Q: The target is a Pseudoalteromonas DUF1266 domain-containing protein: MHNQSEVPCVVADDATLSSEQKLWLISLSGHLSMQNGYSLNTLKHHNKNYTDESVANGNLSILGNAYGVTTKEELIETLNVFYNTSNSQVFMSCMAELTRNDLLARYYIENKSTAYQNTPIGIMSDWAGIHKFSLARCGIRAFDIGRYAFLCRCGVSVNFLTEEEAWHYLKPIGKLAQTLFISWQEYATSYVVGRCIWQKITTQETYSEPNPDFNFSHDLFEKINDTAATLQSILADDEHPWCQLDWEMDF

The starting binder is a nanobody: QVQLVESGGGMVQPGGSLRLSCAASGFTFEYINMSWVRRAPGKGPEWVSTIRGNDGATLYADSVKGRFTISRDNAKNTLYLQMNSLKPEDTALYYCARVNMAFFLERIYTHWGQGTQVTVSS

Predicted complex (target, then binder):
Amino acid sequence: MHNQSEVPCVVADDATLSSEQKLWLISLSGHLSMQNGYSLNTLKHHNKNYTDESVANGNLSILGNAYGVTTKEELIETLNVFYNTSNSQVFMSCMAELTRNDLLARYYIENKSTAYQNTPIGIMSDWAGIHKFSLARCGIRAFDIGRYAFLCRCGVSVNFLTEEEAWHYLKPIGKLAQTLFISWQEYATSYVVGRCIWQKITTQETYSEPNPDFNFSHDLFEKINDTAATLQSILADDEHPWCQLDWEMDF
Amino acid sequence: QVQLVESGGGMVQPGGSLRLSCAASGFTFEYINMSWVRRAPGKGPEWVSTIRGNDGATLYADSVKGRFTISRDNAKNTLYLQMNSLKPEDTALYYCARVNMAFFLERIYTHWGQGTQVTVSS
Repeated sequence: MHNQSEVPCVVADDATLSSEQKLWLISLSGHLSMQNGYSLNTLKHHNKNYTDESVANGNLSILGNAYGVTTKEELIETLNVFYNTSNSQVFMSCMAELTRNDLLARYYIENKSTAYQNTPIGIMSDWAGIHKFSLARCGIRAFDIGRYAFLCRCGVSVNFLTEEEAWHYLKPIGKLAQTLFISWQEYATSYVVGRCIWQKITTQETYSEPNPDFNFSHDLFEKINDTAATLQSILADDEHPWCQLDWEMDF
Repeated sequence: QVQLVESGGGMVQPGGSLRLSCAASGFTFEYINMSWVRRAPGKGPEWVSTIRGNDGATLYADSVKGRFTISRDNAKNTLYLQMNSLKPEDTALYYCARVNMAFFLERIYTHWGQGTQVTVSS
């Protein structure tokens, strides 16, 4: 437990973010926001089909169920962990093993035993092999970054964070994203692959022997297909911020 | 203010059954994923089972699958573990814990109870 880096807690000098800078930061949550029907035009989560109270109650449920967060303090702790870590570290470790001896290492790792293939590490290794060229720089880091941005917006919607506090947390994650990625395309790939890995791991009965029917799960298929369809919807909309904004944004 | 209090442990012969309970307070129980974790003498923590808050989906360690059943009663803020066909290797201190599922390769347990002892011996 030697995490020496934290998200800056000091309210930064109040340099006003432009409307374009704000949209850029909010848009880091673009895929997850589209899946929930949330507008990217406001920091607070808004869905025209629901009251603000209904959205806030839904966000409380998301915070608790997906993230174990029921208080402001727990939210801030979770943001700090996402800023510093680590699903991508395991992904990159799997990639390093595969790179060492490309064909034999991939075969050995992926097929070492049938029990291994359905473990979280086995699933991670399989996706790392498929994406070793496209995600070689940063792995699945965007999945954590996108969720961090989404959580800041949840925080505002449930009154755990003021808007000023949310911008304070969003600015450092935006700078981190720019350090790690060079384009919205790279970010999008990293996010979607990370989400698919998460869906596969969390949908199956992990930690058991390989389930021969796992690949026929309609629930998993629908979840993966929905993740892909959401990205297609984003890319088909030439007015979506991922299609309109330059990745290189000054903060 | 988060409190988790386990009960229902005891001594039982191999093949027997026990039902553990965990009374929860100080948080919105129905939103939170909950786990049972056990610690055998001289060993580190071992994950046993998880139940999700939103849809009630259950996950089990291979060592207990088919013998243990996790359940929850959101109206009573109580988590349960029904343990059947107990083996001597199930002897451990059993904890209930709140779990963070955001890190899908490693469970992060944010709060723990003090545990209830289960001893399986002749």

A: Every structure and binding outcome here is computed rather than measured.

Q: Numbering sequentially along each chain, how does the Ala102→Val candidate bind compared with the starting nanobody?

A: Ala102, in CDR3, rests against target Tyr67 and Phe82, and its backbone hydrogen-bonds to target Arg147. The candidate is predicted to bind more weakly. No reliable pose emerges, but branched valine may crowd this spot.

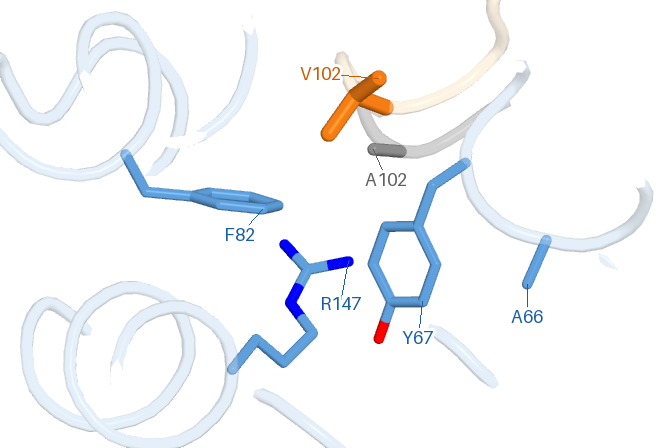
Ala102→Val near target Tyr67, Phe82 and Arg147, with the old side chain gray, the new one orange and target residues blue. Here and below, any dashes link polar atoms that lie close in one sampled model; the text follows the consensus of the predictions, so the two can differ.

Q: Does Ala102→Gly improve binding over the running best?

A: This removes the methyl group beside target Tyr67 and Phe82. Predicted binding declines sharply, with no trustworthy placement. Glycine probably sacrifices packing and loosens the loop.

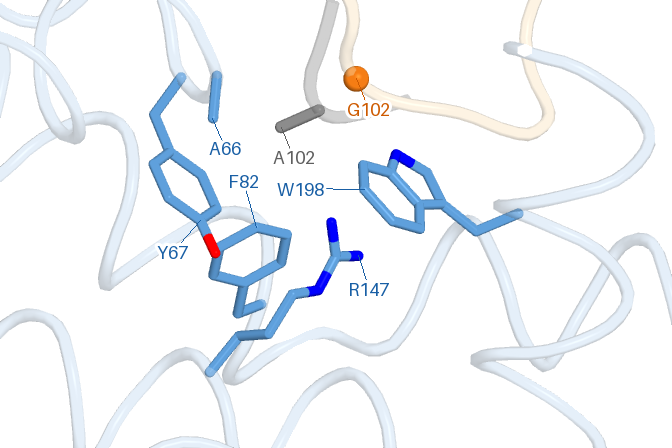
Ala102→Gly near target Tyr67, Phe82 and Arg147.

Q: Does Leu105→Tyr improve affinity?

A: Leu105, in CDR3, touches target Val90, Pro120 and Ile121. Predicted affinity improves, and the swap is kept. Tyrosine retains only the Val90 contact, so the contacts don't explain the gain, though a ring may suit this nonpolar patch.

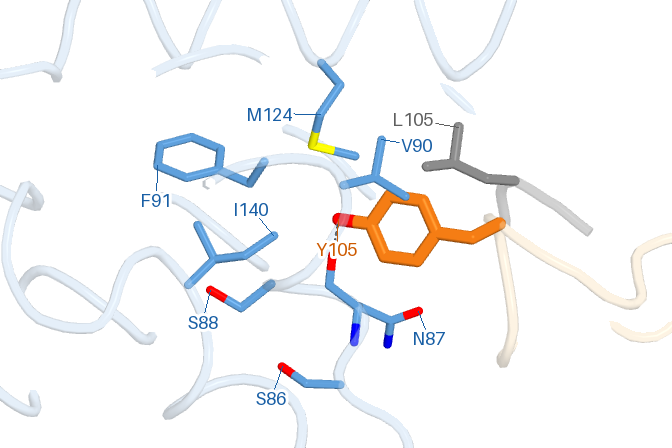
Leu105→Tyr near target Asn87, Val90 and Met124.

Q: How does Asn100→Met compare with the running best?

A: Asn100, in CDR3, hydrogen-bonds to the backbone of target Tyr67. The candidate is expected to bind far more weakly. Its pose is uncertain, but methionine's side chain cannot supply that bond, a likely cause.

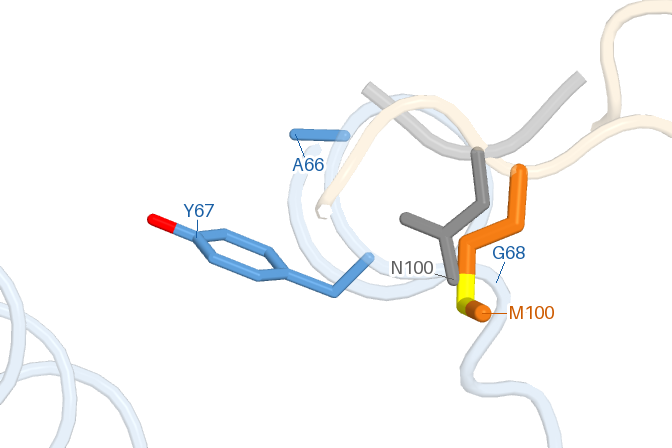
Asn100→Met near target Ala66, Tyr67 and Gly68.

Q: Is binding improved with Asn33→His?

A: Asn33, in CDR1, hydrogen-bonds to both the backbone and side chain of target Asn65. Modelled binding improves, so His33 joins Tyr105 in the running best. Histidine keeps the backbone bond and lies against Asn65; its ring may offer a better fit.

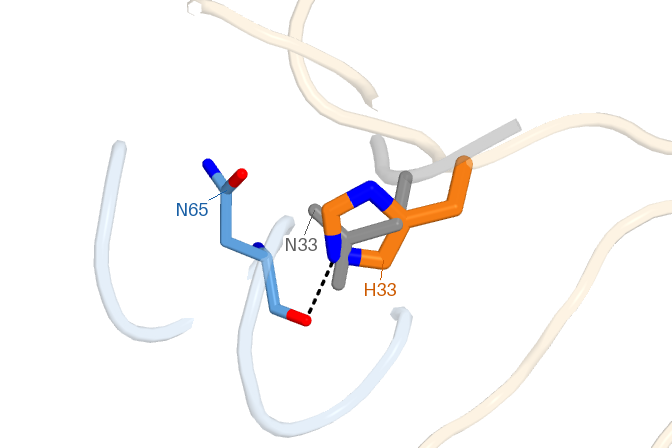
Asn33→His beside target Asn65.

Q: Do Tyr31→Asn, Val99→Gly and Tyr105→Leu together raise affinity?

A: Tyr31, in CDR1, covers target Leu60, Ser61 and Gly64 and shares a backbone hydrogen bond with target Asn65. In CDR3, Val99 has no lasting contact, while Tyr105 now touches target Asn87. Computed affinity drops steeply, without a dependable pose. Losing aromatic surface may matter, but the swaps' effects can't be separated.

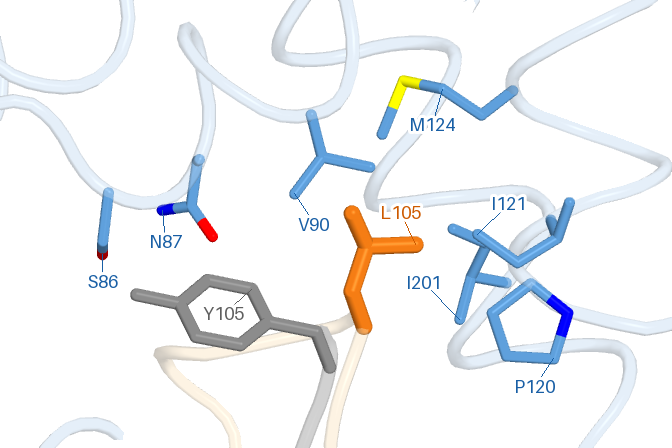
Tyr105→Leu near target Asn87, Val90, Pro120 and Ile121.

Q: How does Ala102→Gly bind with His33 and Tyr105 in place?

A: Here Ala102 touches target Tyr67, and its backbone hydrogen-bonds to target Ala66 and Arg147. Binding is again predicted to be far weaker, with the pose unresolved. Alongside the valine result, this suggests alanine balances small size with backbone restraint.

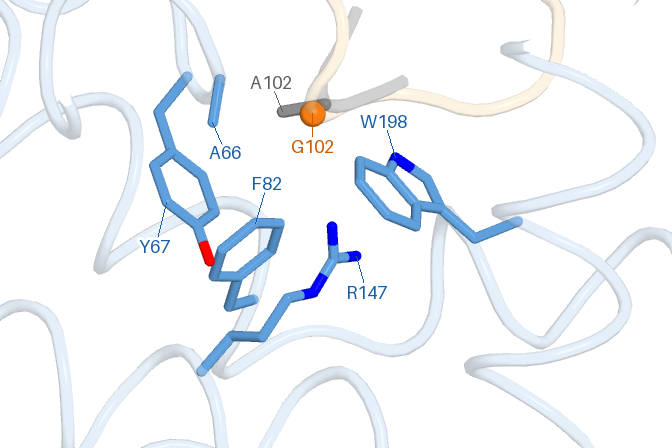
Ala102→Gly near target Ala66, Tyr67 and Arg147.

Q: Does combining Leu59→Asp, Val99→Ile and Met101→Gly improve binding?

A: Leu59, in CDR2, leans on target Glu205, and Val99 lacks a steady partner. Met101, in CDR3, touches target Thr202 and hydrogen-bonds through its backbone to target Trp198. Predicted binding declines greatly, and no convincing pose appears. Repulsion between aspartate and Glu205, or a floppier CDR3, could contribute.

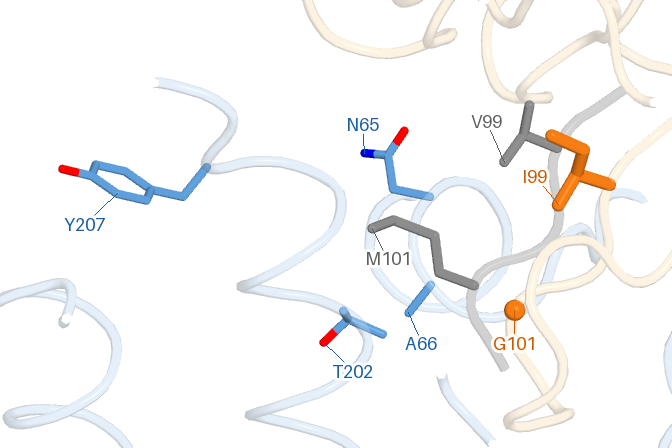
Met101→Gly and Val99→Ile near target Asn65, Ala66, Thr202 and Tyr207.

Q: Is affinity higher with Tyr31→Leu, Asn100→Met and Tyr105→Asn?

A: Tyr31 lies along the target helix from Leu60 to Asn65, Asn100 bonds to target Tyr67's backbone, and Tyr105 meets target Asn87. Expected affinity falls sharply, leaving the placement uncertain. Asn100→Met is already costly alone and may be enough to account for this.

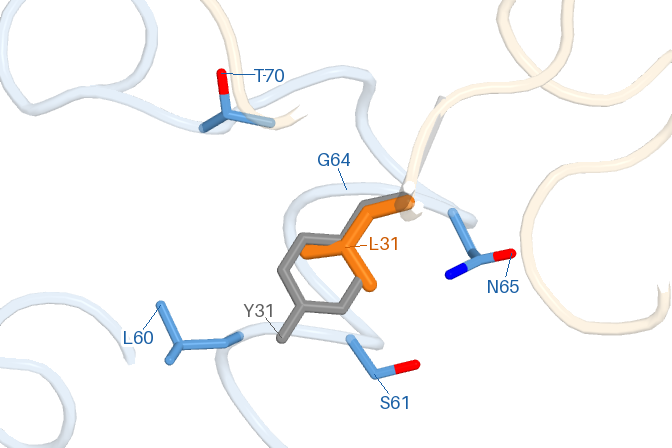
Tyr31→Leu, laid onto the earlier design's pose, near target Leu60, Ser61 and Asn65.

Q: How does Ile32→Thr bind relative to the running best?

A: Ile32, in CDR1, sits against target Gly64, Gly68 and Thr70, where a helix gives way to a loop. The candidate is modelled as binding far more weakly. It has no reliable pose; smaller, more polar threonine probably covers those glycines less well.

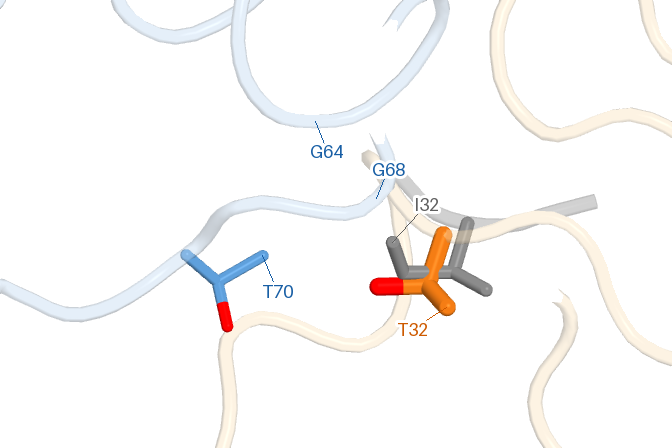
Ile32→Thr near target Gly64, Gly68 and Thr70.

Q: Does Arg107→Met give better binding?

A: Arg107, in CDR3, has no consistent target contact. Computed binding declines steeply. Methionine has none either, so contacts don't explain the result; the lost positive charge might act at a distance.

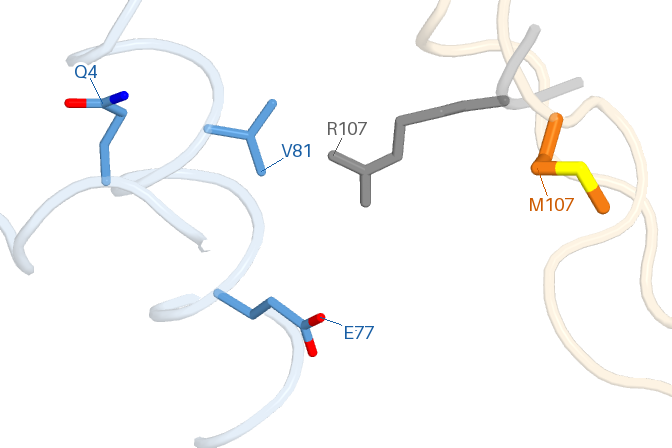
Arg107→Met with target Gln4, Glu77 and Val81.

Q: Do Leu59→Tyr, Phe103→Gly and Ile108→Arg improve affinity?

A: Leu59 touches target Glu205. In CDR3, Phe103 rests on target Val81 and Phe82, and Ile108 on target Tyr207. Predicted affinity drops. The binder shifts: Tyr59 grazes target Asn211, Gly103 brushes target Trp198 and Thr202, Arg108 finds no stable partner, and Met101 loses its packing against Thr202. Removing the phenylalanine ring is a plausible cause, though it isn't isolated.

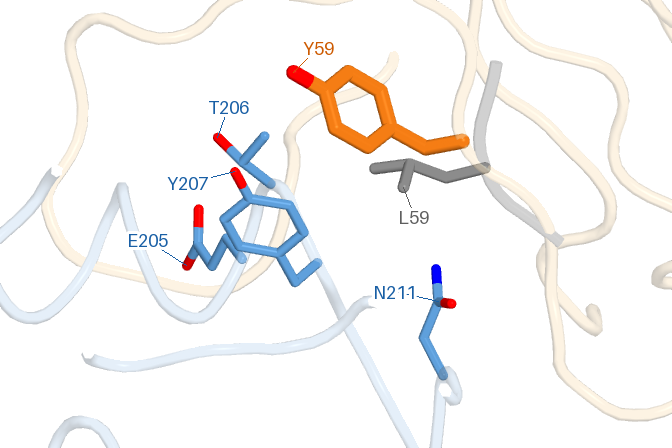
Leu59→Tyr near target Glu205, Thr206, Tyr207 and Asn211.

Q: How does a candidate with Gly53→Ala, Glu106→Asp and Ile108→Arg compare?

A: Gly53, in CDR2, skims target Asn65; Glu106, in CDR3, has no steady contact; and Ile108 touches target Tyr207. It is predicted to bind far more tightly, and all three swaps are kept.

Arg108 forms a salt bridge with target Glu205, Ala53 still skims Asn65, and Asp106 grazes target Asn87. Elsewhere, Tyr105 gains target Pro120 and Arg107 gains target Val81, while Tyr31 leaves target Gly64 and Leu59 leaves Glu205. Framework Asp62 also approaches the like-charged target Glu209. The salt bridge may help, but no swap can be credited alone, and Arg108 makes no such bridge in the previous candidate.

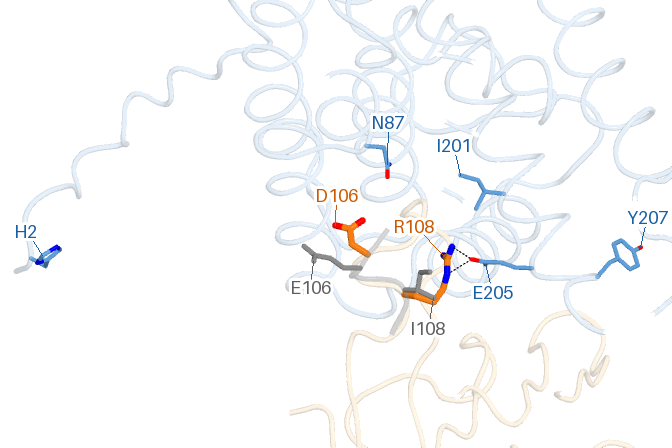
Ile108→Arg and Glu106→Asp near target Asn87, Glu205 and Tyr207.

Q: Is binding improved by Tyr31→Gln, Ala102→Tyr and Arg108→Asn?

A: Tyr31 contacts target Leu60, Ser61 and Asn65; Ala102 nestles among target Ala66, Tyr67 and Arg147; and Arg108 pairs with target Glu205. Modelled binding declines greatly, with no dependable pose. Tyrosine may overfill position 102 and asparagine cannot form the salt bridge, but each swap's share is unknown.

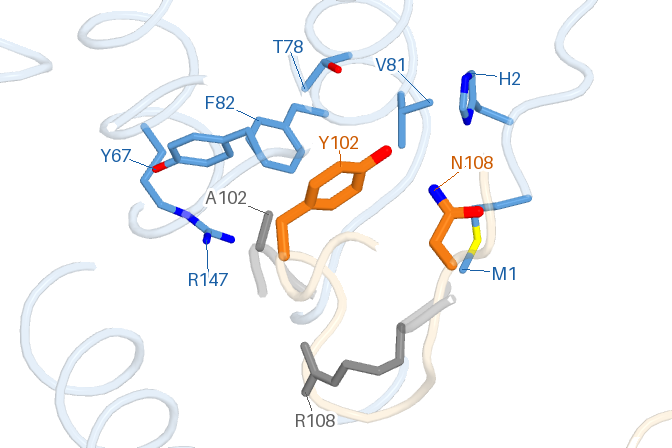
Ala102→Tyr and Arg108→Asn with target Tyr67, Val81, Phe82 and Arg147.

Q: Does Phe27→Ser increase affinity?

A: Phe27, in CDR1, only brushes target Thr70. Predicted affinity drops sharply. Serine makes the same faint contact, so the interface offers no explanation; the ring may instead support CDR1's shape.

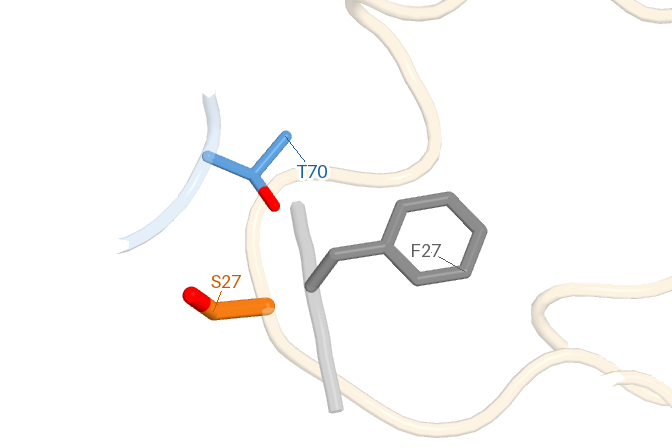
Phe27→Ser near target Thr70, with the old binder laid onto the new pose.

Q: Which design comes out best overall?

A: The one carrying Asn33→His, Gly53→Ala, Leu105→Tyr, Glu106→Asp and Ile108→Arg: QVQLVESGGGMVQPGGSLRLSCAASGFTFEYIHMSWVRRAPGKGPEWVSTIRANDGATLYADSVKGRFTISRDNAKNTLYLQMNSLKPEDTALYYCARVNMAFFYDRRYTHWGQGTQVTVSS

It is predicted to bind far better than the start, with a confidently modelled interface.

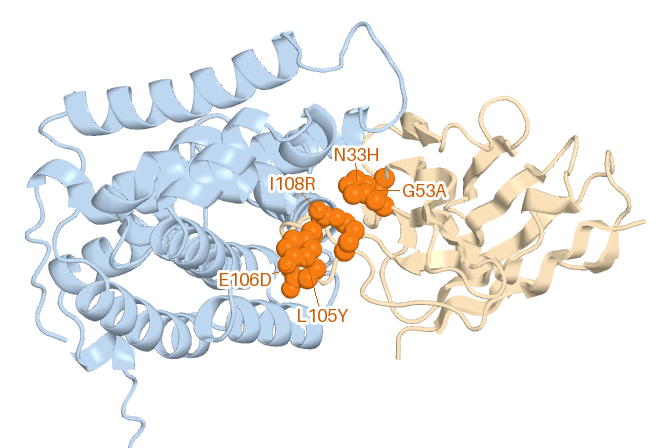
The whole final complex, with the target pale blue, the binder pale orange and side chains that differ from the start as orange spheres.

Q: What does this target want from a binder?

A: The predictions favor a CDR3 that combines hydrogen bonds with nonpolar packing. Asn100 bonds to target Tyr67's backbone, with small Ala102 alongside. Phe103 covers target Val81 and Phe82, and Tyr105 meets target Val90, Pro120 and Ile121. Phe104, never varied, sits among target Met124, Phe143, Trp198 and their neighbors. Positive side chains meet target acids: Arg98, also unvaried, pairs with Glu74, and Arg108 with Glu205.

In CDR1, they favor His33 against target Asn65 and nonpolar Ile32 over target Gly64 and Gly68. Tyr31 lies on target Leu60 and Ser61, though it is never swapped alone.

They disfavor glycine or valine at binder position 102, methionine at 100 and threonine at 32. They also favor keeping Phe27 and Arg107, whose replacements are costly despite little direct contact with the target.